# Shaping a nanobody against a tail assembly chaperone

We began with a nanobody of 120 residues and its target, a tail assembly chaperone protein. How did the two sit together? At the outset we could not say, because the nanobody could not be placed on the target with any confidence. All structures and binding outcomes here were computed, not measured.

The target sequence: MRTGKITVNGLDYITCLSTRVLVALEERGGDADKELARIMKSAKLSDLFWLLAQMIDAGNRYAKLEGLENPGTLSLDELMDTMGPDDYEGMTTAMTETVRAGTTPTVEAKPGKGSRKNAETSREDG

The starting nanobody: EVQLVESGGGLVQAGGSLRLSCAASGFTSIFRVDYWYRQAPGKEREWVAAISDSGSTNYADSVKGRFTISRDNSKNTVYLQMNSLKPEDTAVYYCNVFTIGGGRDIEEYWGQGTQVTVSS

Residues are numbered sequentially along each chain, without an antibody numbering scheme. Each round made one mutation in the parent, meaning the best design up to that point, and was judged against it.

## CDR3 and CDR1 along the target's helices

The first round made G103Y in CDR3, and predicted affinity was higher. The nanobody now had a defined pose, in which Y103 lay against target L22, A32 and D33 and made a backbone hydrogen bond to D33. The ring may have helped by covering a partly nonpolar patch, and replacing glycine may also have made the loop less floppy. This variant became the parent.

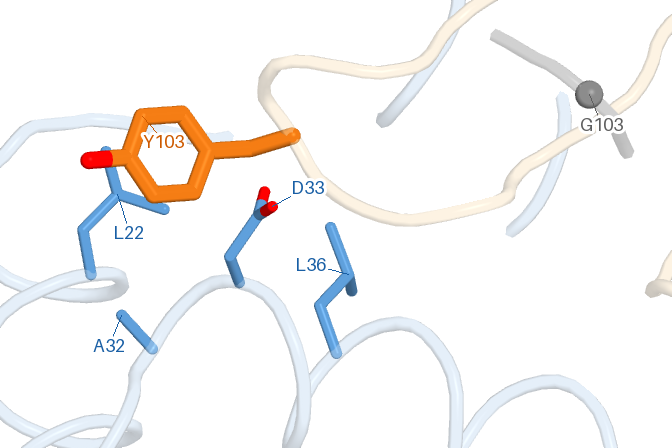
G103Y with target L22, A32, D33 and L36, the old binder laid onto the new pose; close-ups show the old side chain in gray, the new one in orange and target residues in blue. In every panel, a dashed line is a polar contact in that particular model; the text follows the consensus of the predictions, so the two can differ.

Next door, G102D was predicted to be deleterious and was not kept. Binder G102 had only grazed target D33, L36 and A37, and the variant had no reliable pose. An aspartate here would probably be both crowded by the helix and repelled by target D33.

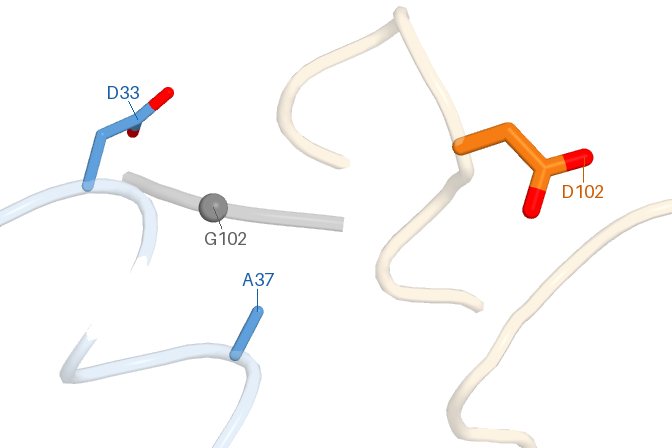
G102D laid onto the parent's pose, near target D33 and A37.

In CDR1, F31M lowered predicted affinity sharply. The phenylalanine had rested on target M40, K41 and T96, whereas the methionine variant could not be placed confidently. Both side chains are hydrophobic, so the broad, rigid ring seems to have mattered, and it stayed.

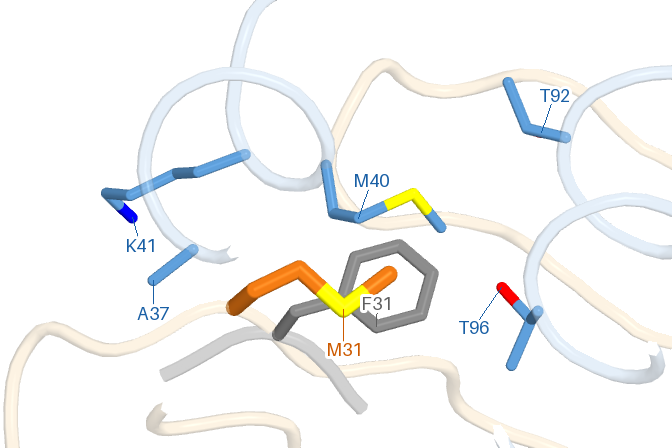
F31M among target A37, M40, K41, T92 and T96.

Back in CDR3, Y103H was predicted to be roughly neutral. Histidine gave up the tyrosine's contacts with target L22, A32 and D33 and found no steady partner. The pose shifted: binder R104 lost its backbone hydrogen bond and salt bridge to target D33, and binder I100 left target V99. In exchange, binder I30 and I100 met target A37, and binder Y37 hydrogen-bonded to target R100. These gains may have offset the losses. The parent kept its tyrosine.

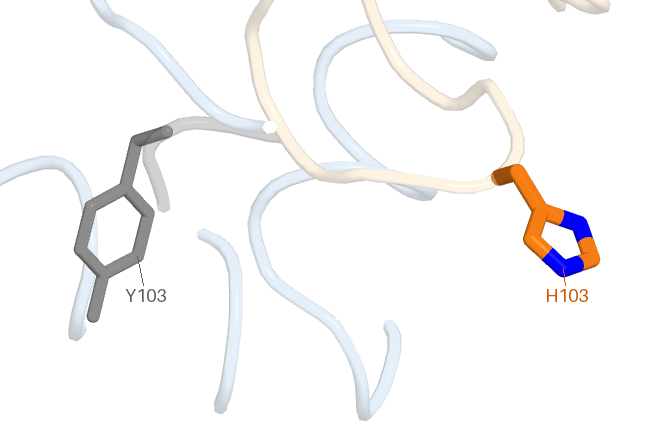
Y103H, with no target residue close enough to be drawn.

With Y35L in CDR1, the nanobody was predicted to bind far more weakly. Binder Y35 had hydrogen-bonded to target E97 and R100, and with leucine no dependable pose emerged. Leucine is shorter and has no polar group, which plausibly left those charged residues without a partner.

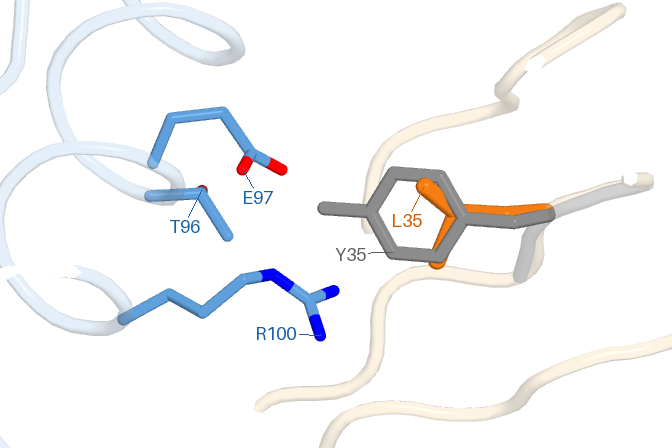
Y35L laid onto the parent's pose, with target T96, E97 and R100.

The CDR3 mutation I100T was predicted to be strongly deleterious. Isoleucine had nestled against target L36, M40 and V99, a hydrophobic patch formed by separate helical stretches. With threonine the pose became uncertain, probably because a smaller side chain bearing a hydroxyl suits such an oily surface poorly.

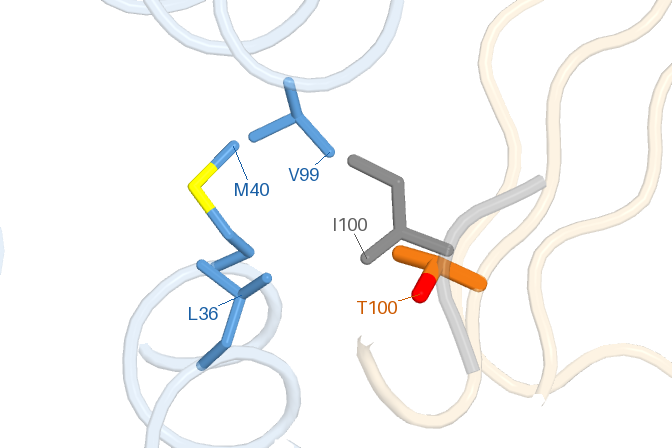
I100T facing target L36, M40 and V99.

For R104A, predicted affinity was lower. Binder R104 had held target D33 through a salt bridge and a backbone hydrogen bond, and the alanine variant lacked a convincing pose. Alanine can still make backbone bonds, so the missing charged side chain was the likelier cause. The parent remained the design carrying G103Y alone.

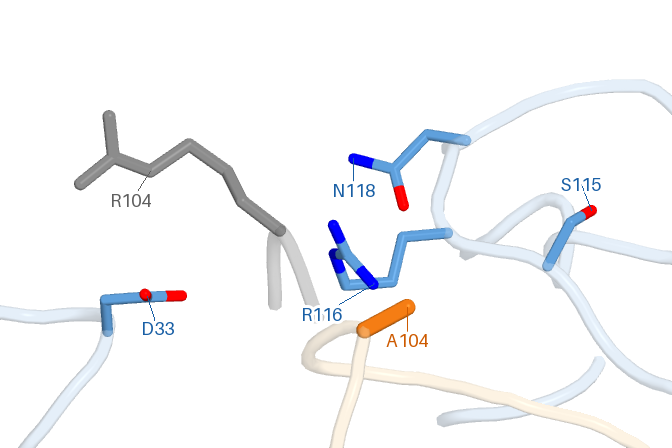
R104A laid onto the parent's pose, with target D33, S115, R116 and N118.

## The surface around target T96 to R100

The next round made Y35W, and predicted affinity was much lower. The tyrosine's hydrogen bonds to target E97 and R100 gave way to an unresolved pose. Tryptophan is aromatic and can donate a hydrogen bond, but it is bulkier and lacks a hydroxyl that can both donate and accept. Aromatic character alone was apparently not enough.

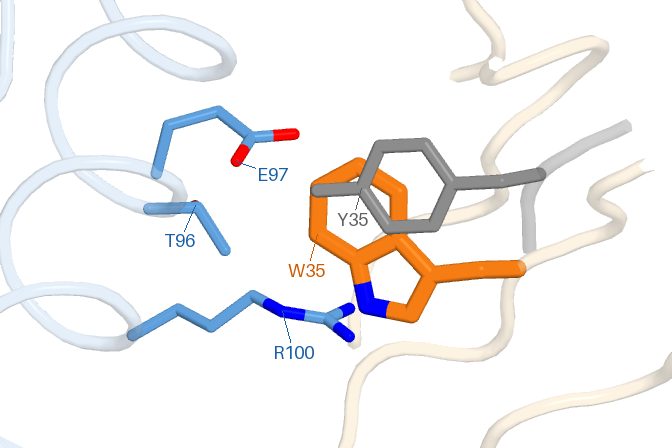
Y35W beside target T96, E97 and R100.

In CDR3, F98W was predicted to be highly deleterious. Binder F98 had fitted against target T96, V99, R100 and P105, while the tryptophan variant had no trustworthy placement. The space may simply have been too tight for a fused ring system.

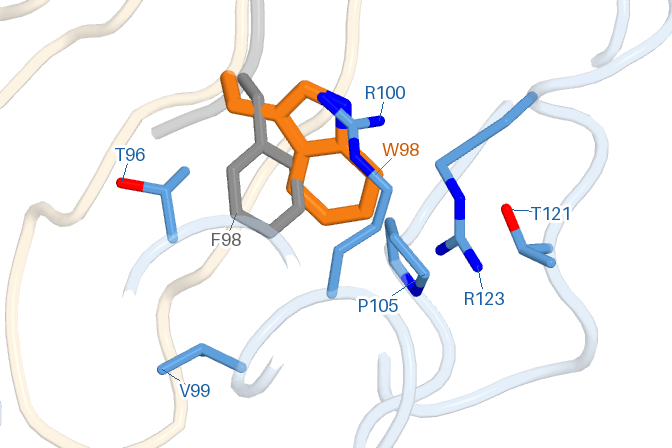
F98W laid onto the parent's pose, with target residues including T96, V99, R100 and P105.

The Y35H variant was predicted to bind much more weakly, and its pose was undefined. Histidine offers both a ring and polar atoms, but it has less reach than tyrosine. It perhaps could not span the distance to target E97 and R100.

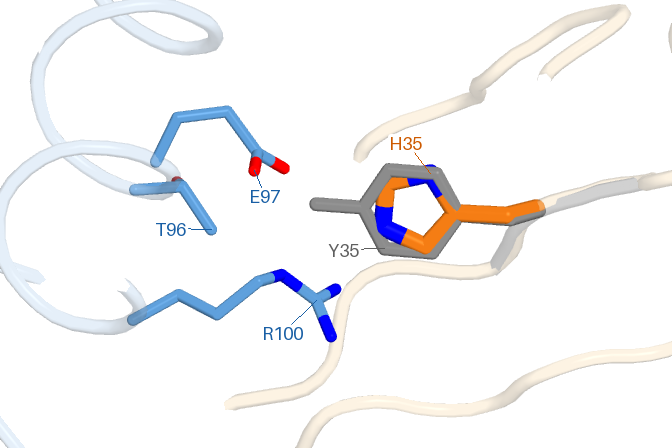
Y35H laid onto the parent's pose, next to target T96, E97 and R100.

A large fall in predicted affinity followed F98D. One might have imagined aspartate pairing with target R100, but no reliable pose replaced the ring's packing on target T96, V99, R100 and P105. Taken with the tryptophan result, this suggested a site suited to a nonpolar side chain of about phenylalanine's size.

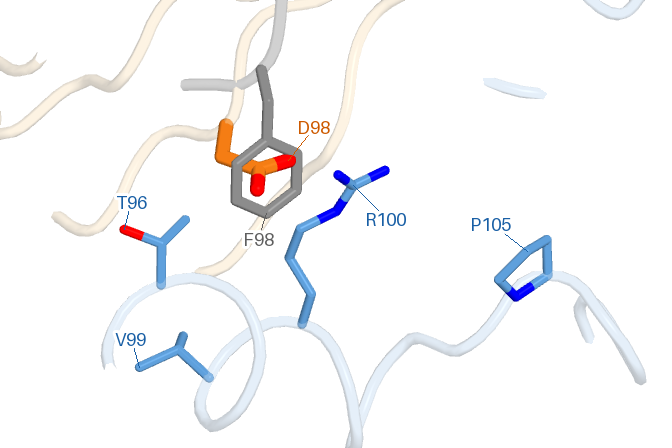
F98D with target T96, V99, R100 and P105.

Then came Y35I, which was predicted to be strongly deleterious. Isoleucine's side chain could not supply the hydrogen bonds to target E97 and R100, and the pose was again uncertain. Leucine, tryptophan, histidine and isoleucine together pointed to a need for a hydroxyl held at the end of a ring. The parent retained both Y35 and F98.

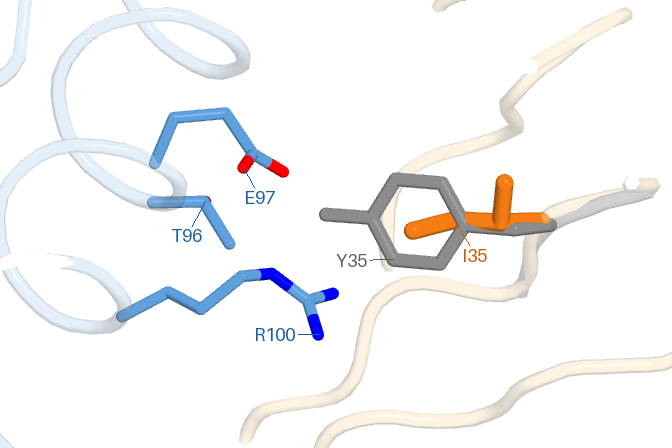
Y35I near target T96, E97 and R100.

## The middle of CDR3, near target D33

Y103F left predicted affinity essentially unchanged. Phenylalanine reproduced the packing on target L22, A32 and D33, along with the backbone hydrogen bond to D33, so this tyrosine's hydroxyl looked dispensable. Since histidine had also been tolerated, in a different pose, the advantage over glycine may have owed something to loop shape as well as packing. Y103 stayed in the parent.

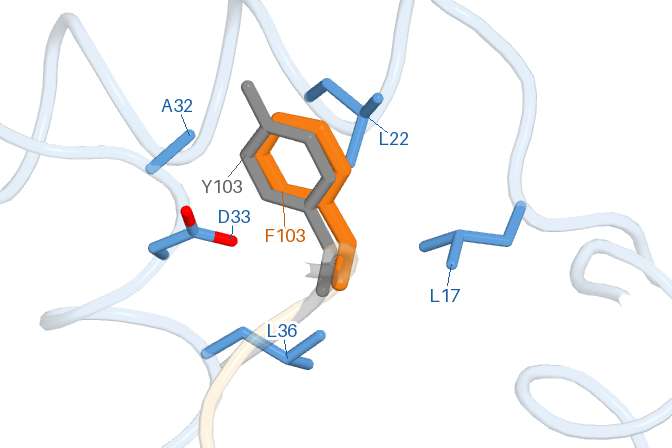
Y103F with target L17, L22, A32, D33 and L36.

With G101S, predicted affinity was far lower. Binder G101 had only brushed target D33 and A37, yet the serine variant could not be placed with confidence. Such light contacts did not explain the size of the effect. The loop may have needed a backbone turn that glycine makes easily, or lacked room for a side chain.

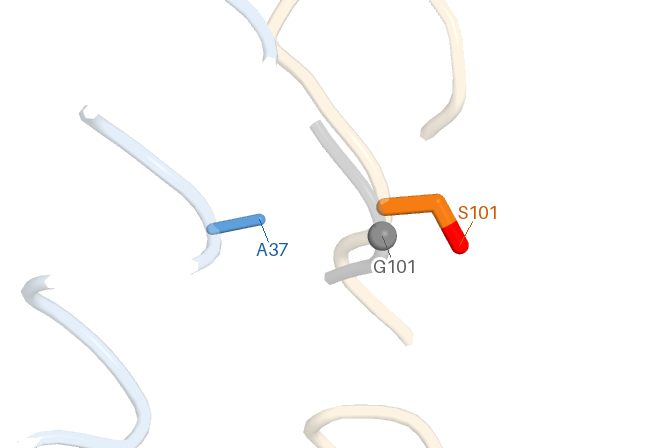
G101S beside target A37.

## The end of CDR3 and the target's loop

The E107G variant was predicted to bind more tightly. Glutamate and glycine alike made only glancing contact with target P105 and T106, so the contacts offered no explanation. Removing a charge or freeing the backbone might have helped the neighbouring residues settle. E107G joined G103Y in the parent.

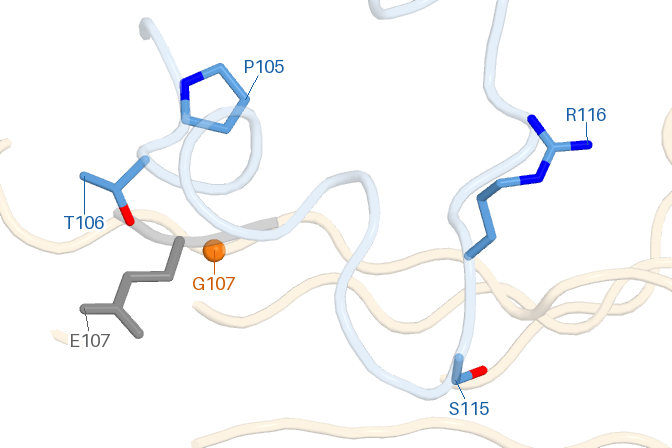
E107G near target P105, T106, S115 and R116.

One position along, E108D was predicted to be deleterious. Glutamate had leaned on target P105, while aspartate formed a salt bridge with target R100 in a shifted pose. Binder R104 lost its salt bridge to target D33, and binder I106 lost both its packing on target P105 and its backbone pairing with target T106. The shorter side chain seemed to gain its ion pair at the expense of the wider fit, and E108 was retained.

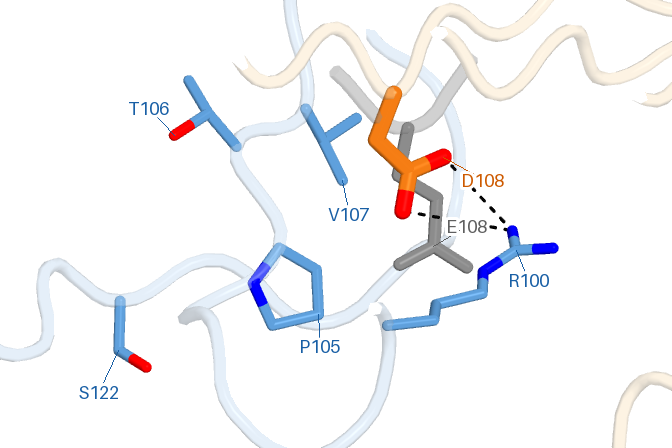
E108D with target R100, P105, T106, V107 and S122.

## The helical face at target T96

In CDR1, V33T was predicted to be beneficial. Valine had simply touched target T96, and threonine, with nearly the same shape, hydrogen-bonded to it. Nearby, binder S29 gained a backbone hydrogen bond to target K41, binder F31 reached target T92, and the packing of binder Y35 moved from target R100 to E97. Matching a hydroxyl with a hydroxyl probably helped seat the loop. The mutation was carried forward.

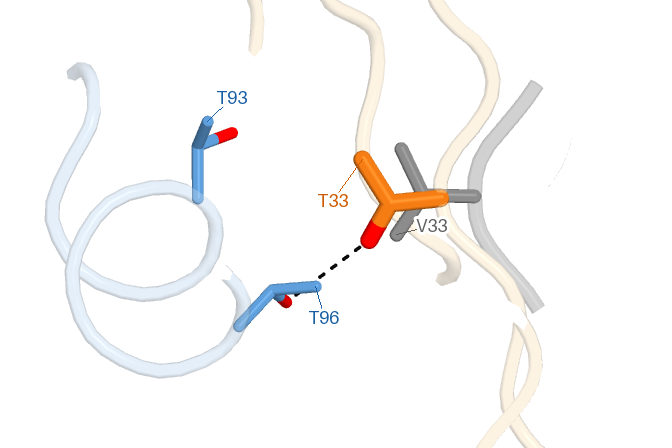
V33T facing target T93 and T96.

I100Y gave a design that was predicted to bind far more weakly. Isoleucine had covered target L36, M40, T96 and V99. Tyrosine kept target L36 and V99, left M40 and T96, and reached D33 and T103, hydrogen-bonding to D33. As the pose shifted, binder I30 met target A37, and binder Y35 and E108 settled against target R100. However, binder S29 lost its bond to target K41, binder F31 left target T92, and binder Y103 left target L22. Like the threonine result, this suggested that the patch preferred a compact, fully nonpolar side chain.

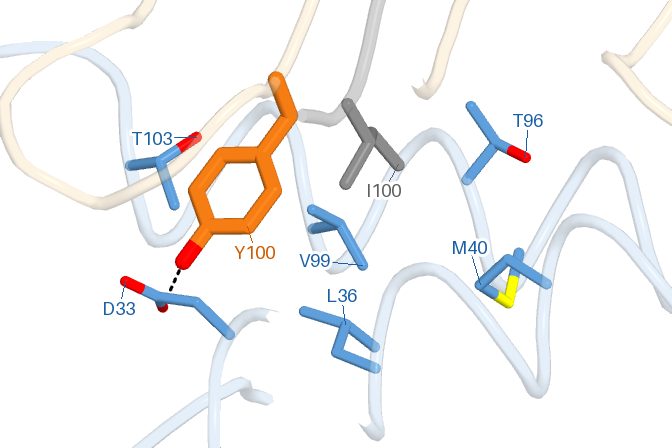
I100Y among target D33, L36, M40, T96, V99 and T103.

## The whole interface

The best design overall carried V33T, G103Y and E107G. Its predicted affinity was far higher than that of the starting nanobody, although confidence in the modelled interface was only moderate.

The final sequence: EVQLVESGGGLVQAGGSLRLSCAASGFTSIFRTDYWYRQAPGKEREWVAAISDSGSTNYADSVKGRFTISRDNSKNTVYLQMNSLKPEDTAVYYCNVFTIGGYRDIGEYWGQGTQVTVSS

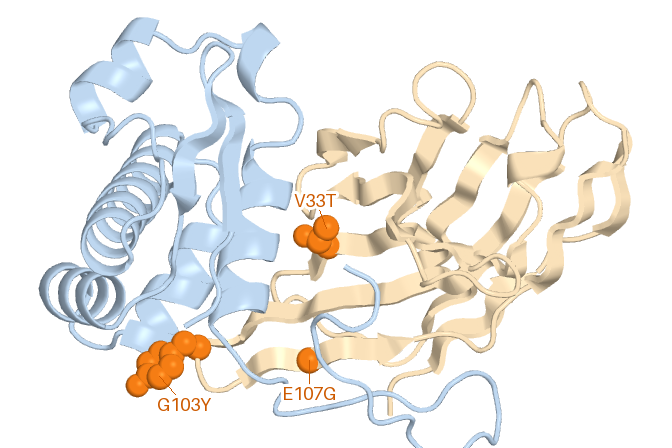
The final complex, with the target in pale blue, the binder in pale orange and the side chains that differ from the start as orange spheres.

So what did this target want from a binder? On its helices, the predictions favored closely fitted nonpolar side chains: binder F31 against target M40, K41, T92 and T96, binder F98 against target T96, V99 and R100, and binder I100 on the patch around target L36. At binder position 103 they favored a ring over glycine, with tyrosine, phenylalanine and histidine performing about equally.

Around that core, they favored polar groups with suitable reach: binder T33 for target T96, binder Y35 for target E97, and binder R104 for target D33. In the final model, binder D53 and E108 also formed salt bridges with target K41 and R100, respectively, though D53 was never varied. Binder I106 and E108 paired backbone to backbone with the target's loop from T106 to A109.

Finally, the predictions favored glycine at binder positions 101, 102 and 107 over the alternatives tried. They argued against replacing binder F31 or Y35, removing the arginine at 104, shortening the glutamate at 108, or putting bulkier or more polar residues at 98 and 100. A new hydrogen bond or salt bridge was no guarantee of higher predicted affinity when established contacts were lost along with it.